# Shaping a minibinder against a Pantoea antitoxin

The starting design is a 69-residue helical minibinder, and its target is an antitoxin from Pantoea.

Target sequence: MRYPVDVIPSSCGFIIFCRDIPEAQGHGETSECALQNCRETLIAVLDDRFTAREAIPLPGEVDGHFIDVPLSIAAKVLLLNEVVEQGVSNSELAKRIGLPRQEITRILNLNHTTKIDTIQKAMSALGKTLMLRVC

Starting design: SRAEELIEEFFKAFDRFPFPGSAFKIFKKVLQELEEMGAEELMEELREEFRARVVEKTEKILEEHKENQ

Structure prediction before any mutation:
């Protein structure tokens, strides 16, 4: 999952921002520093979307610079978006999977590690199938 | 209210930042304080307004960059 970014020179270095998630921005004296700061802010913005239970915009076409989101985070993003789209509560999802509600809270939190098979069970309970592709 | 005053002070500070991304750390602190106050409706309003203002300020930066080329 790769989010396209724009790189803009400034008087003090560089500004980098994520096209699809505008609050994800970074600045620094070098483009490498600005990119790292943008990446850290992107992860923090994604974390806030989980807390707010709000859908995360999926990335558009990459035609240049990008930020790569780890697969473990990308899988949780897809799950969050499906939960938000269907309007399913943590209690209802917990019931469908046969897990405690607190375990659903952990699954929908970027600061907890979740096995891919657990995320797949949650998606299946929403009537969806996760699929992987190697490109 | 105190929650509304906190949001008002945040946007006064936001208007002074040259780059809207610089405000994200302060924005998160304000959200944490609102959460401690139990002001969940105001948290939602803050998120929505912050995103709108970030978009607006970013568009101005991009427009200025194009004009200087």
């Amino acid at each position: 999952m790769r989010y396209p970014v724009d790189v803009i020179p400034s008087s003090c270095g560089f500004i980098i921002f994520c096209r699809d998630i505008p609050e994800a921005q970074g600045h620094g004296e070098t483009s490498e520093c600005a990119l790292q700061n943008c990446r850290e802010t992107l992860i923090a913005v994604l974390d806030d979307r989980f807390t707010a239970r709000e859908a995360i915009p999926l990335p558009g076409e990459v035609d240049g610079h990008f930020i790569d989101v780890p697969l473990s985070i990308a899988a949780k993003v897809l799950l969050l978006n499906e939960v938000v789209e269907q309007g399913v509560s943590n209690s209802e999802l917990a019931k469908r999977i046969g897990l405690p509600r607190q375990e659903i809270t952990r699954i929908l939190n970027l600061n907890h590690t979740t096995k891919i098979d657990t995320i797949q069970k949650a998606m299946s309970a929403l009537g969806k199938t996760l699929m992987l592709r190697v490109c | 209210s105190r929650a509304e005053e906190l949001i008002e002070e945040f946007f006064k500070a936001f208007d002074r930042f040259p780059f809207p991304g610089s405000a994200f750390k302060i924005f998160k602190k304000v959200l944490q304080e609102l959460e401690e106050m139990g002001a969940e409706e105001l948290m939602e309003e803050l998120r929505e307004e912050f995103r709108a203002r970030v978009v607006e300020k970013t568009e101005k930066i991009l427009e200025e960059h194009k004009e200087n080329q």

The binder's helix 2 lies against target Q25 and a target helix carrying T41, A44, V45 and D48. Binder helix 3 runs from a charged patch (target E23, D48, R49 and E54), past target P22, to a hydrophobic strand surface (target I8, P9 and F17).

All structures and binding outcomes here are predicted, not measured. Each mutant is made from, and compared with, the best binder so far, called the parent.

## Helix 2 and its neighbours

Problem: Binder P20 rests on target Q25, F27 grazes target D48, and H65 covers target I8 and P9. Do P20Y, F27K and H65Y leave binding better or worse?

Solution: Worse, by prediction. K27 forms a salt bridge with target D48, Y20 adds target E23, and Y65 keeps the histidine's partners. However, the binder shifts, K28 and R47 lose their bridges to target D48, and G21 loses its hydrogen bond to target Q25. These losses may outweigh the gains.

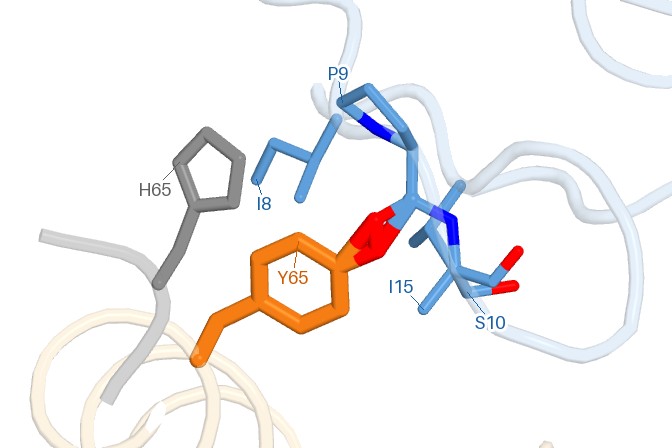
H65Y beside target I8 and P9, with the old side chain gray, the new one orange and target residues blue. These views use one predicted model apiece and draw its polar contacts as dashes; the text follows the consensus of the predictions, so the two can differ.

Problem: Binder F24 sits on target T41, A44 and V45, while S22 brushes target H27 and F50 brushes target E23. Do S22H, F24Y and F50W weaken binding?

Solution: Yes, they are predicted to. Y24 adds a hydrogen bond to the backbone of target V45, W50 settles against target E23, and H22 stays marginal. These contacts do not explain the decline.

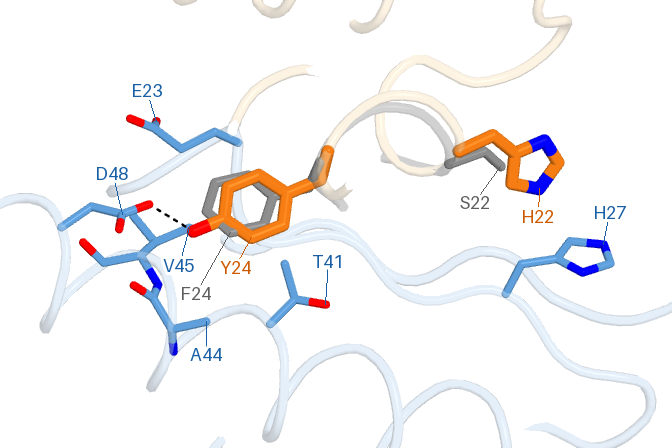
F24Y and S22H near target H27, T41, A44 and V45.

## The charged patch

Problem: Binder R47 pairs with target D48 and touches target A52, R51 pairs with target E23 and E54 beside target R49, and F50 skims target E23. Could R47L, F50H and R51E cost the binder some grip?

Solution: Yes, the predicted grip loosens greatly, and no reliable bound arrangement emerges. Removing both arginines and adding an acid probably clashes electrostatically with this mostly acidic patch.

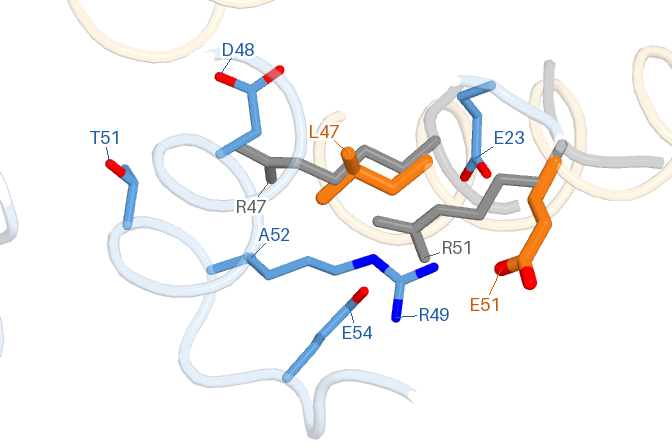
R51E and R47L with target E23, D48, R49 and E54.

Problem: True or false: R47A alone, trimming the side chain that reaches target D48 and A52, would boost affinity?

Solution: False; predicted affinity falls steeply, and the binder's placement becomes uncertain. Alanine has neither arginine's reach nor its charge, suggesting that R47 anchors the binder.

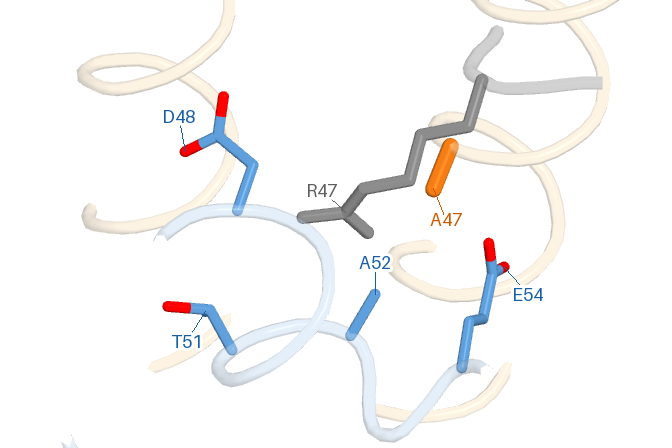
R47A near target D48 and A52.

Problem: Binder R51 bridges target E23 and E54 but lies near the like-charged target R49. Does R51M leave binding intact?

Solution: No, modelled binding is badly impaired. M51 lies against target E23 and D48, and binder K28 switches its bridge from target D48 to D47. Losing the arginine's salt bridges apparently costs more than any relief from repulsion returns.

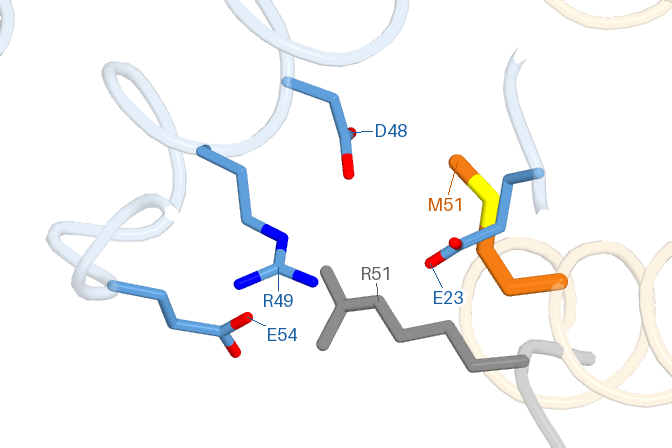
R51M among target E23, D48, R49 and E54.

Problem: Binder K28, on helix 2, forms a salt bridge with target D48. Does K28L leave binding better or worse?

Solution: Better, in the prediction, so this mutant becomes the parent. L28 only grazes target A44, but binder F24 and F50 now press on target E23, which V54 releases, and I61 meets target F17. The lysine may have competed with binder R47 for the same acid.

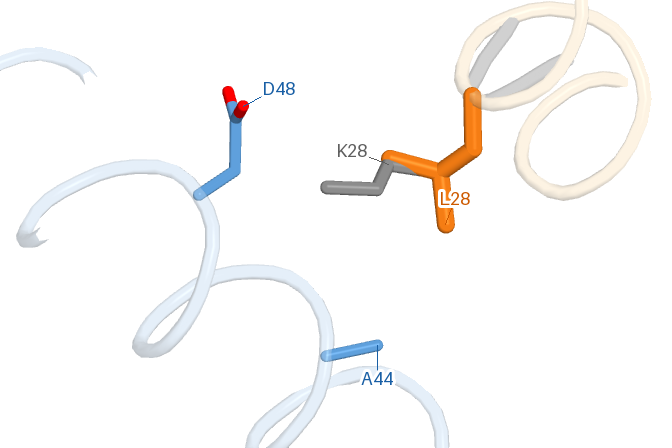
K28L beside target A44 and D48.

## Across the central face

Problem: Binder F24 contacts target E23 and the target helix, R47 bridges target D48, and I61 touches target F17. Do F24M, R47H and I61H weaken binding?

Solution: Yes, predicted binding is far weaker, with no dependable fit. Losing R47 could suffice, as R47A suggests, though the other mutations may contribute.

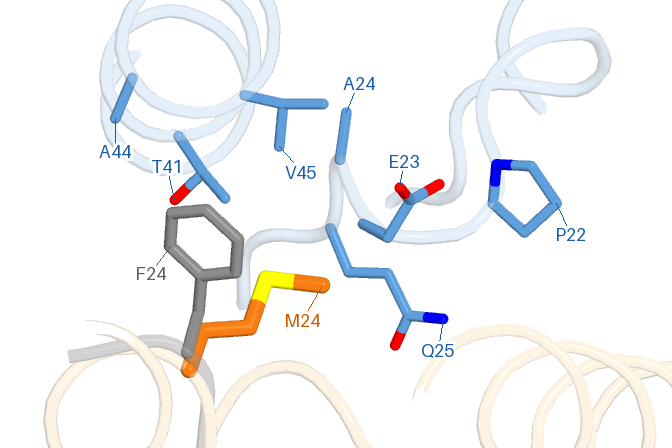
F24M, overlaid on the parent's pose, near target E23, T41, A44 and V45.

Problem: Binder S22 now hydrogen-bonds to target H27, R51 bridges target E23 and E54, and L62 covers target I8 and F17. Could S22E, R51Y and L62F cost some grip?

Solution: Yes, the computed grip loosens sharply, leaving the binder without a clear seat. Tyrosine cannot replace the arginine's salt bridges, a likely part of the cause.

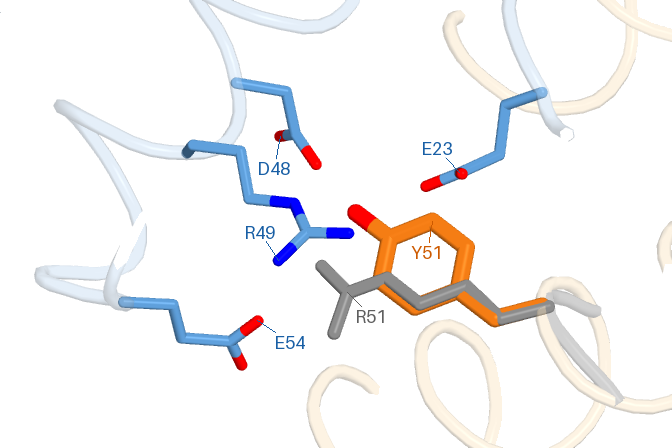
R51Y, overlaid on the parent's pose, near target E23 and E54.

Problem: Binder G21's backbone and T58 both hydrogen-bond to target Q25, T58 touches target F17, and R51 pairs with target E23 and E54. True or false: G21E, R51K and T58I would boost affinity?

Solution: False; expected affinity drops a long way, and the docking is unresolved. Lysine keeps the charge but lacks arginine's broad bonding tip, and isoleucine lacks threonine's hydroxyl. Either, or the new glutamate, could be responsible.

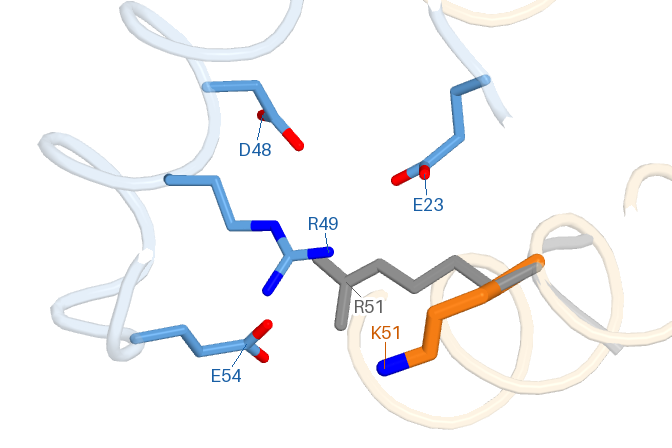
R51K, overlaid on the parent's pose, near target E23, D48 and E54.

Problem: Binder S22 bonds to target H27, L31 brushes target D48, and V55 rests on target P22. Do S22Y, L31F and V55I leave binding intact?

Solution: No, predicted binding suffers heavily. Y22 trades the hydrogen bond for packing against target H27, I55 stays on target P22, and F31 finds no lasting partner. Binder F50 loses its hold on target E23. Added bulk may disturb the fit, but these modest changes hardly explain so large a drop.

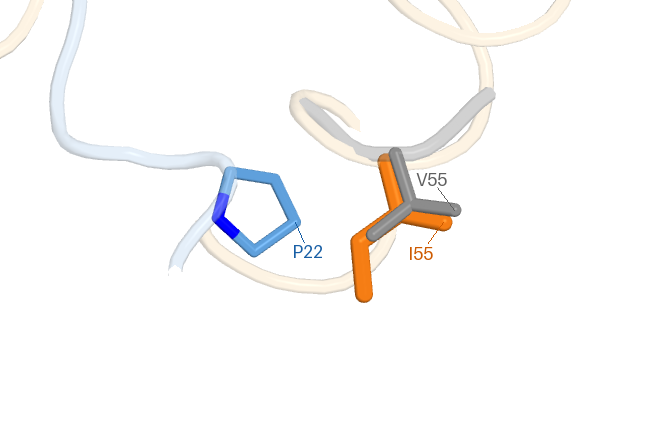
V55I beside target P22.

Problem: Binder F24 lies on the target helix, L28 skims target A44, and T58 meets target F17 and Q25. Do F24S, L28A and T58I leave binding better or worse?

Solution: Far worse, as modelled, with no trustworthy complex. Losing the aromatic ring plausibly uncovers the target helix, although T58I also removes a hydrogen-bonding group.

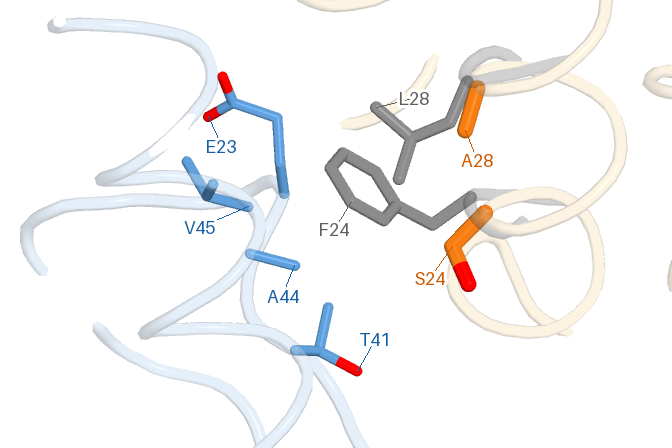
F24S and L28A, overlaid on the parent's pose, near target T41, A44 and V45.

Problem: Binder G21 bonds through its backbone to target Q25. Does G21T weaken binding?

Solution: No, predicted binding looks unaffected, and the parent stays. T21 bonds to the backbone of target Q25 and nestles against target Q25 and G26, while binder F24 leaves target E23. A small side chain seems to fit without net benefit.

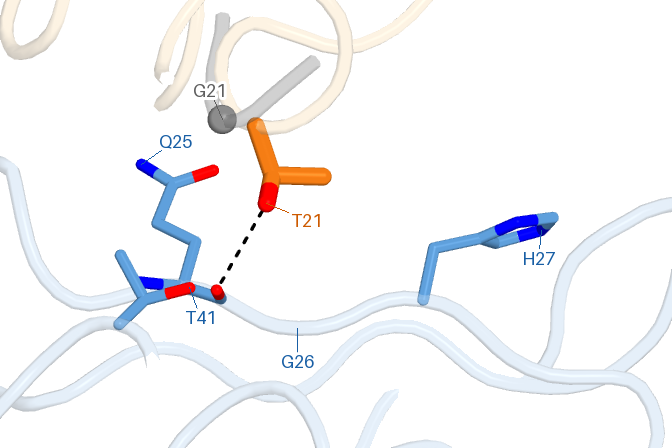
G21T beside target Q25 and G26.

Problem: Binder G21 and T58 bond to target Q25, and F24 touches target E23 and the target helix. Could G21V, F24D and T58S cost some grip?

Solution: Yes, much of the predicted grip goes, and no binding position is convincing. Aspartate is a likely culprit, bringing negative charge to a largely nonpolar surface beside target E23, but it is not tested alone.

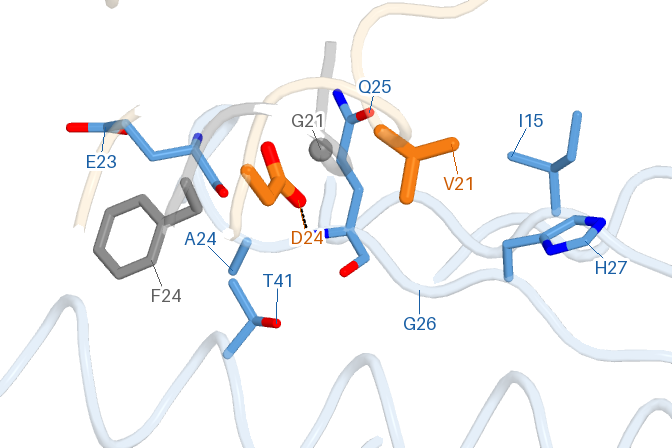
F24D and G21V near target E23, Q25 and T41.

Problem: Binder F24 and F50 both touch target E23, F24 also covers the target helix, and K66 has no stable partner. True or false: F24Y, F50H and K66R would boost affinity?

Solution: True, predicted affinity goes up, and all three join K28L in the parent. Y24 keeps the ring's contacts, H50 only brushes target E23, and R66 remains free. The contacts do not explain the gain, and no single mutation can be credited: F24Y and F50H each appear in an earlier losing mutant.

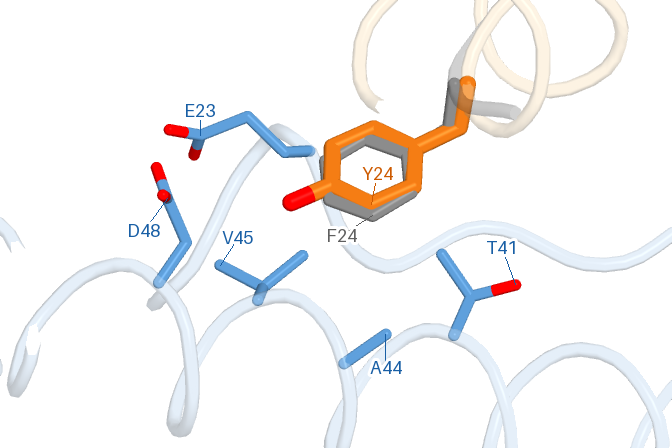
F24Y with target E23, T41, A44 and V45.

## Helix 3 and the rim

Problem: Binder V54 rests on target P22. Does V54H leave binding intact?

Solution: No, computed binding is severely impaired. Yet H54 bonds to the backbone of target P22 and also touches target E23 and Q25, so contacts alone give no explanation. Burying a larger, polar ring may be costly.

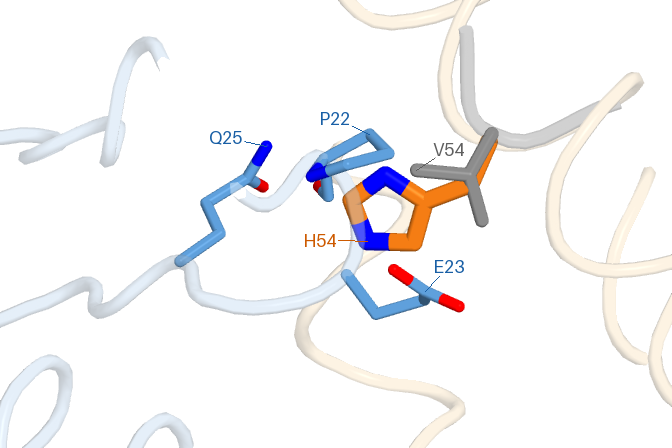
V54H beside target P22, E23 and Q25.

Problem: Binder L31 grazes target D48, E44 has no regular target contact, and I61 leans on target F17. Do L31Y, E44D and I61T leave binding better or worse?

Solution: Much worse, by prediction. Y31 reaches target T51, but T61 leaves target F17. Binder R51 swaps its bridge from target E23 to D48, and G21 loses its bond to target Q25. Lost hydrophobic packing and a rearranged polar network may both contribute.

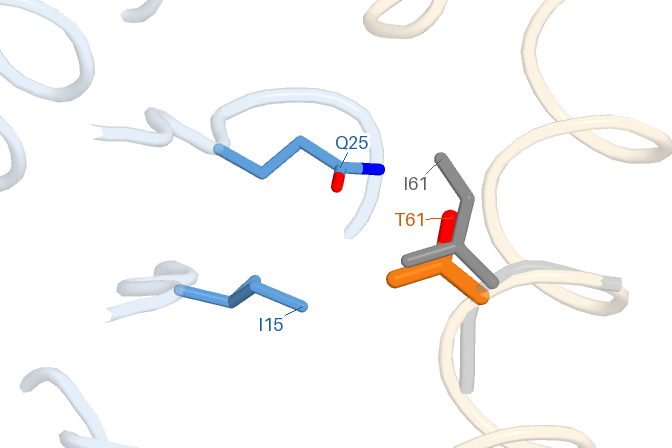
I61T near target I15 and Q25, with the parent overlaid on the mutant's pose.

Problem: Binder L62 lies over target I8 and F17. Does L62K weaken binding?

Solution: No, modelled binding is about equal, so leucine stays. K62 keeps both contacts, probably through its hydrocarbon stem, and adds a salt bridge to target D6 that brings no evident advantage.

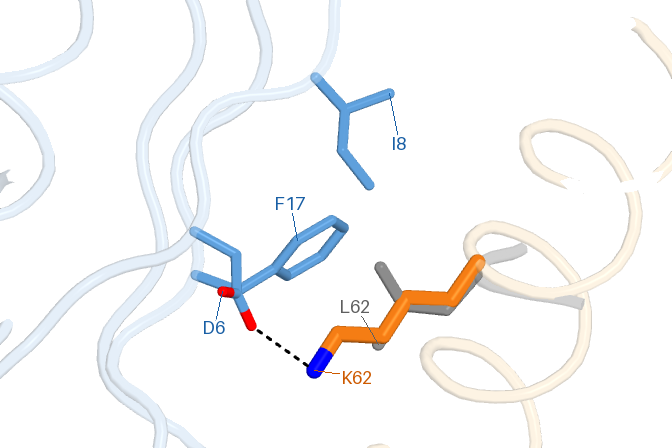
L62K with target D6, I8 and F17.

Problem: Binder E44, in helix 3, makes no lasting contact with the target. Could E44P cost some grip?

Solution: No, the predicted grip stays as before, and the parent is kept. P44 also stays clear of the target, while binder L28 meets target D48. Proline often disrupts helices, but this position appears to tolerate it.

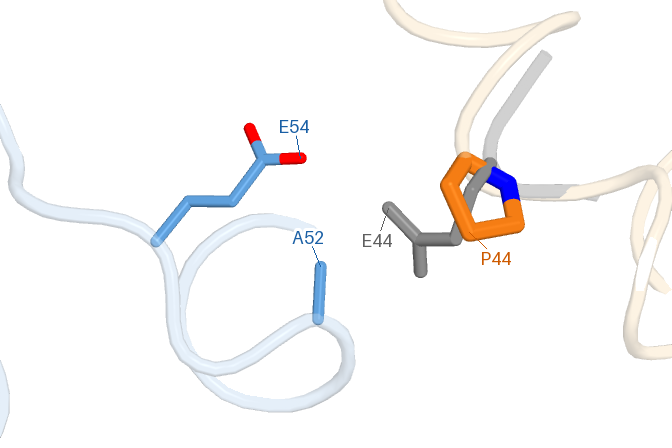
E44P with target A52 and E54.

Problem: Binder Q69 sits in a loop without a consistent target partner. True or false: Q69N would boost affinity?

Solution: False; predicted affinity stays level, and the mutation is not kept. N69 is equally unengaged, so shortening the side chain probably matters little.

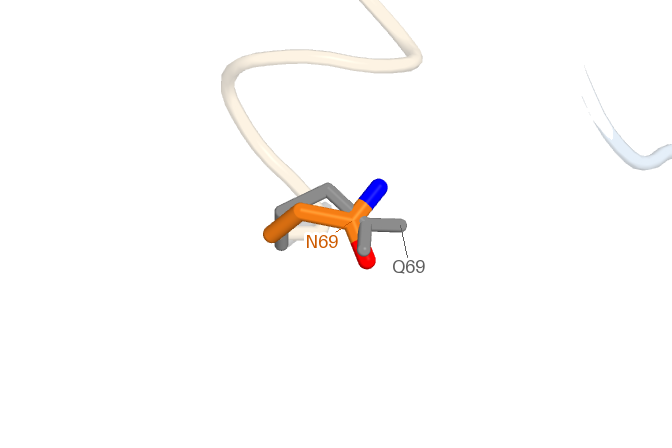
Q69N, with no target residue close enough to draw.

## The whole interface

The best design carries F24Y, K28L, F50H and K66R, and is predicted to bind far better than the start, with a confidently modelled interface.

Final design: SRAEELIEEFFKAFDRFPFPGSAYKIFLKVLQELEEMGAEELMEELREEHRARVVEKTEKILEEHRENQ

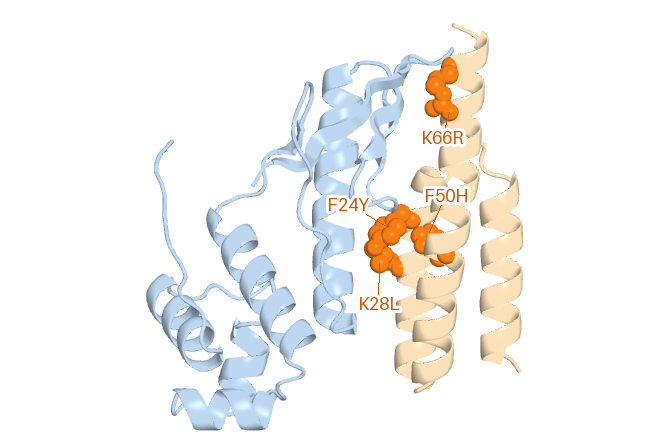
The final complex, with the target pale blue, the binder pale orange and side chains that differ from the start as orange spheres.

The predictions favor arginines at binder positions 47 and 51, the first facing target D48 and the second target E23 and E54. They also favor an aromatic ring at 24 against the target helix, though that evidence comes from combined mutations, and leucine over lysine at 28.

Along helix 3, the favored design keeps compact valines at 54 and 55 on target P22, and threonine at 58 between target F17 and Q25. Binder I61, L62 and H65 cover the hydrophobic strand surface, with lysine tolerated at 62. Either glycine or threonine at 21 can hydrogen-bond to target Q25.

The predictions argue against replacing either arginine, putting histidine at 54 and, less certainly, placing a small polar or acidic residue at 24. An extra hydrogen bond or salt bridge is not in itself a reason to expect tighter binding.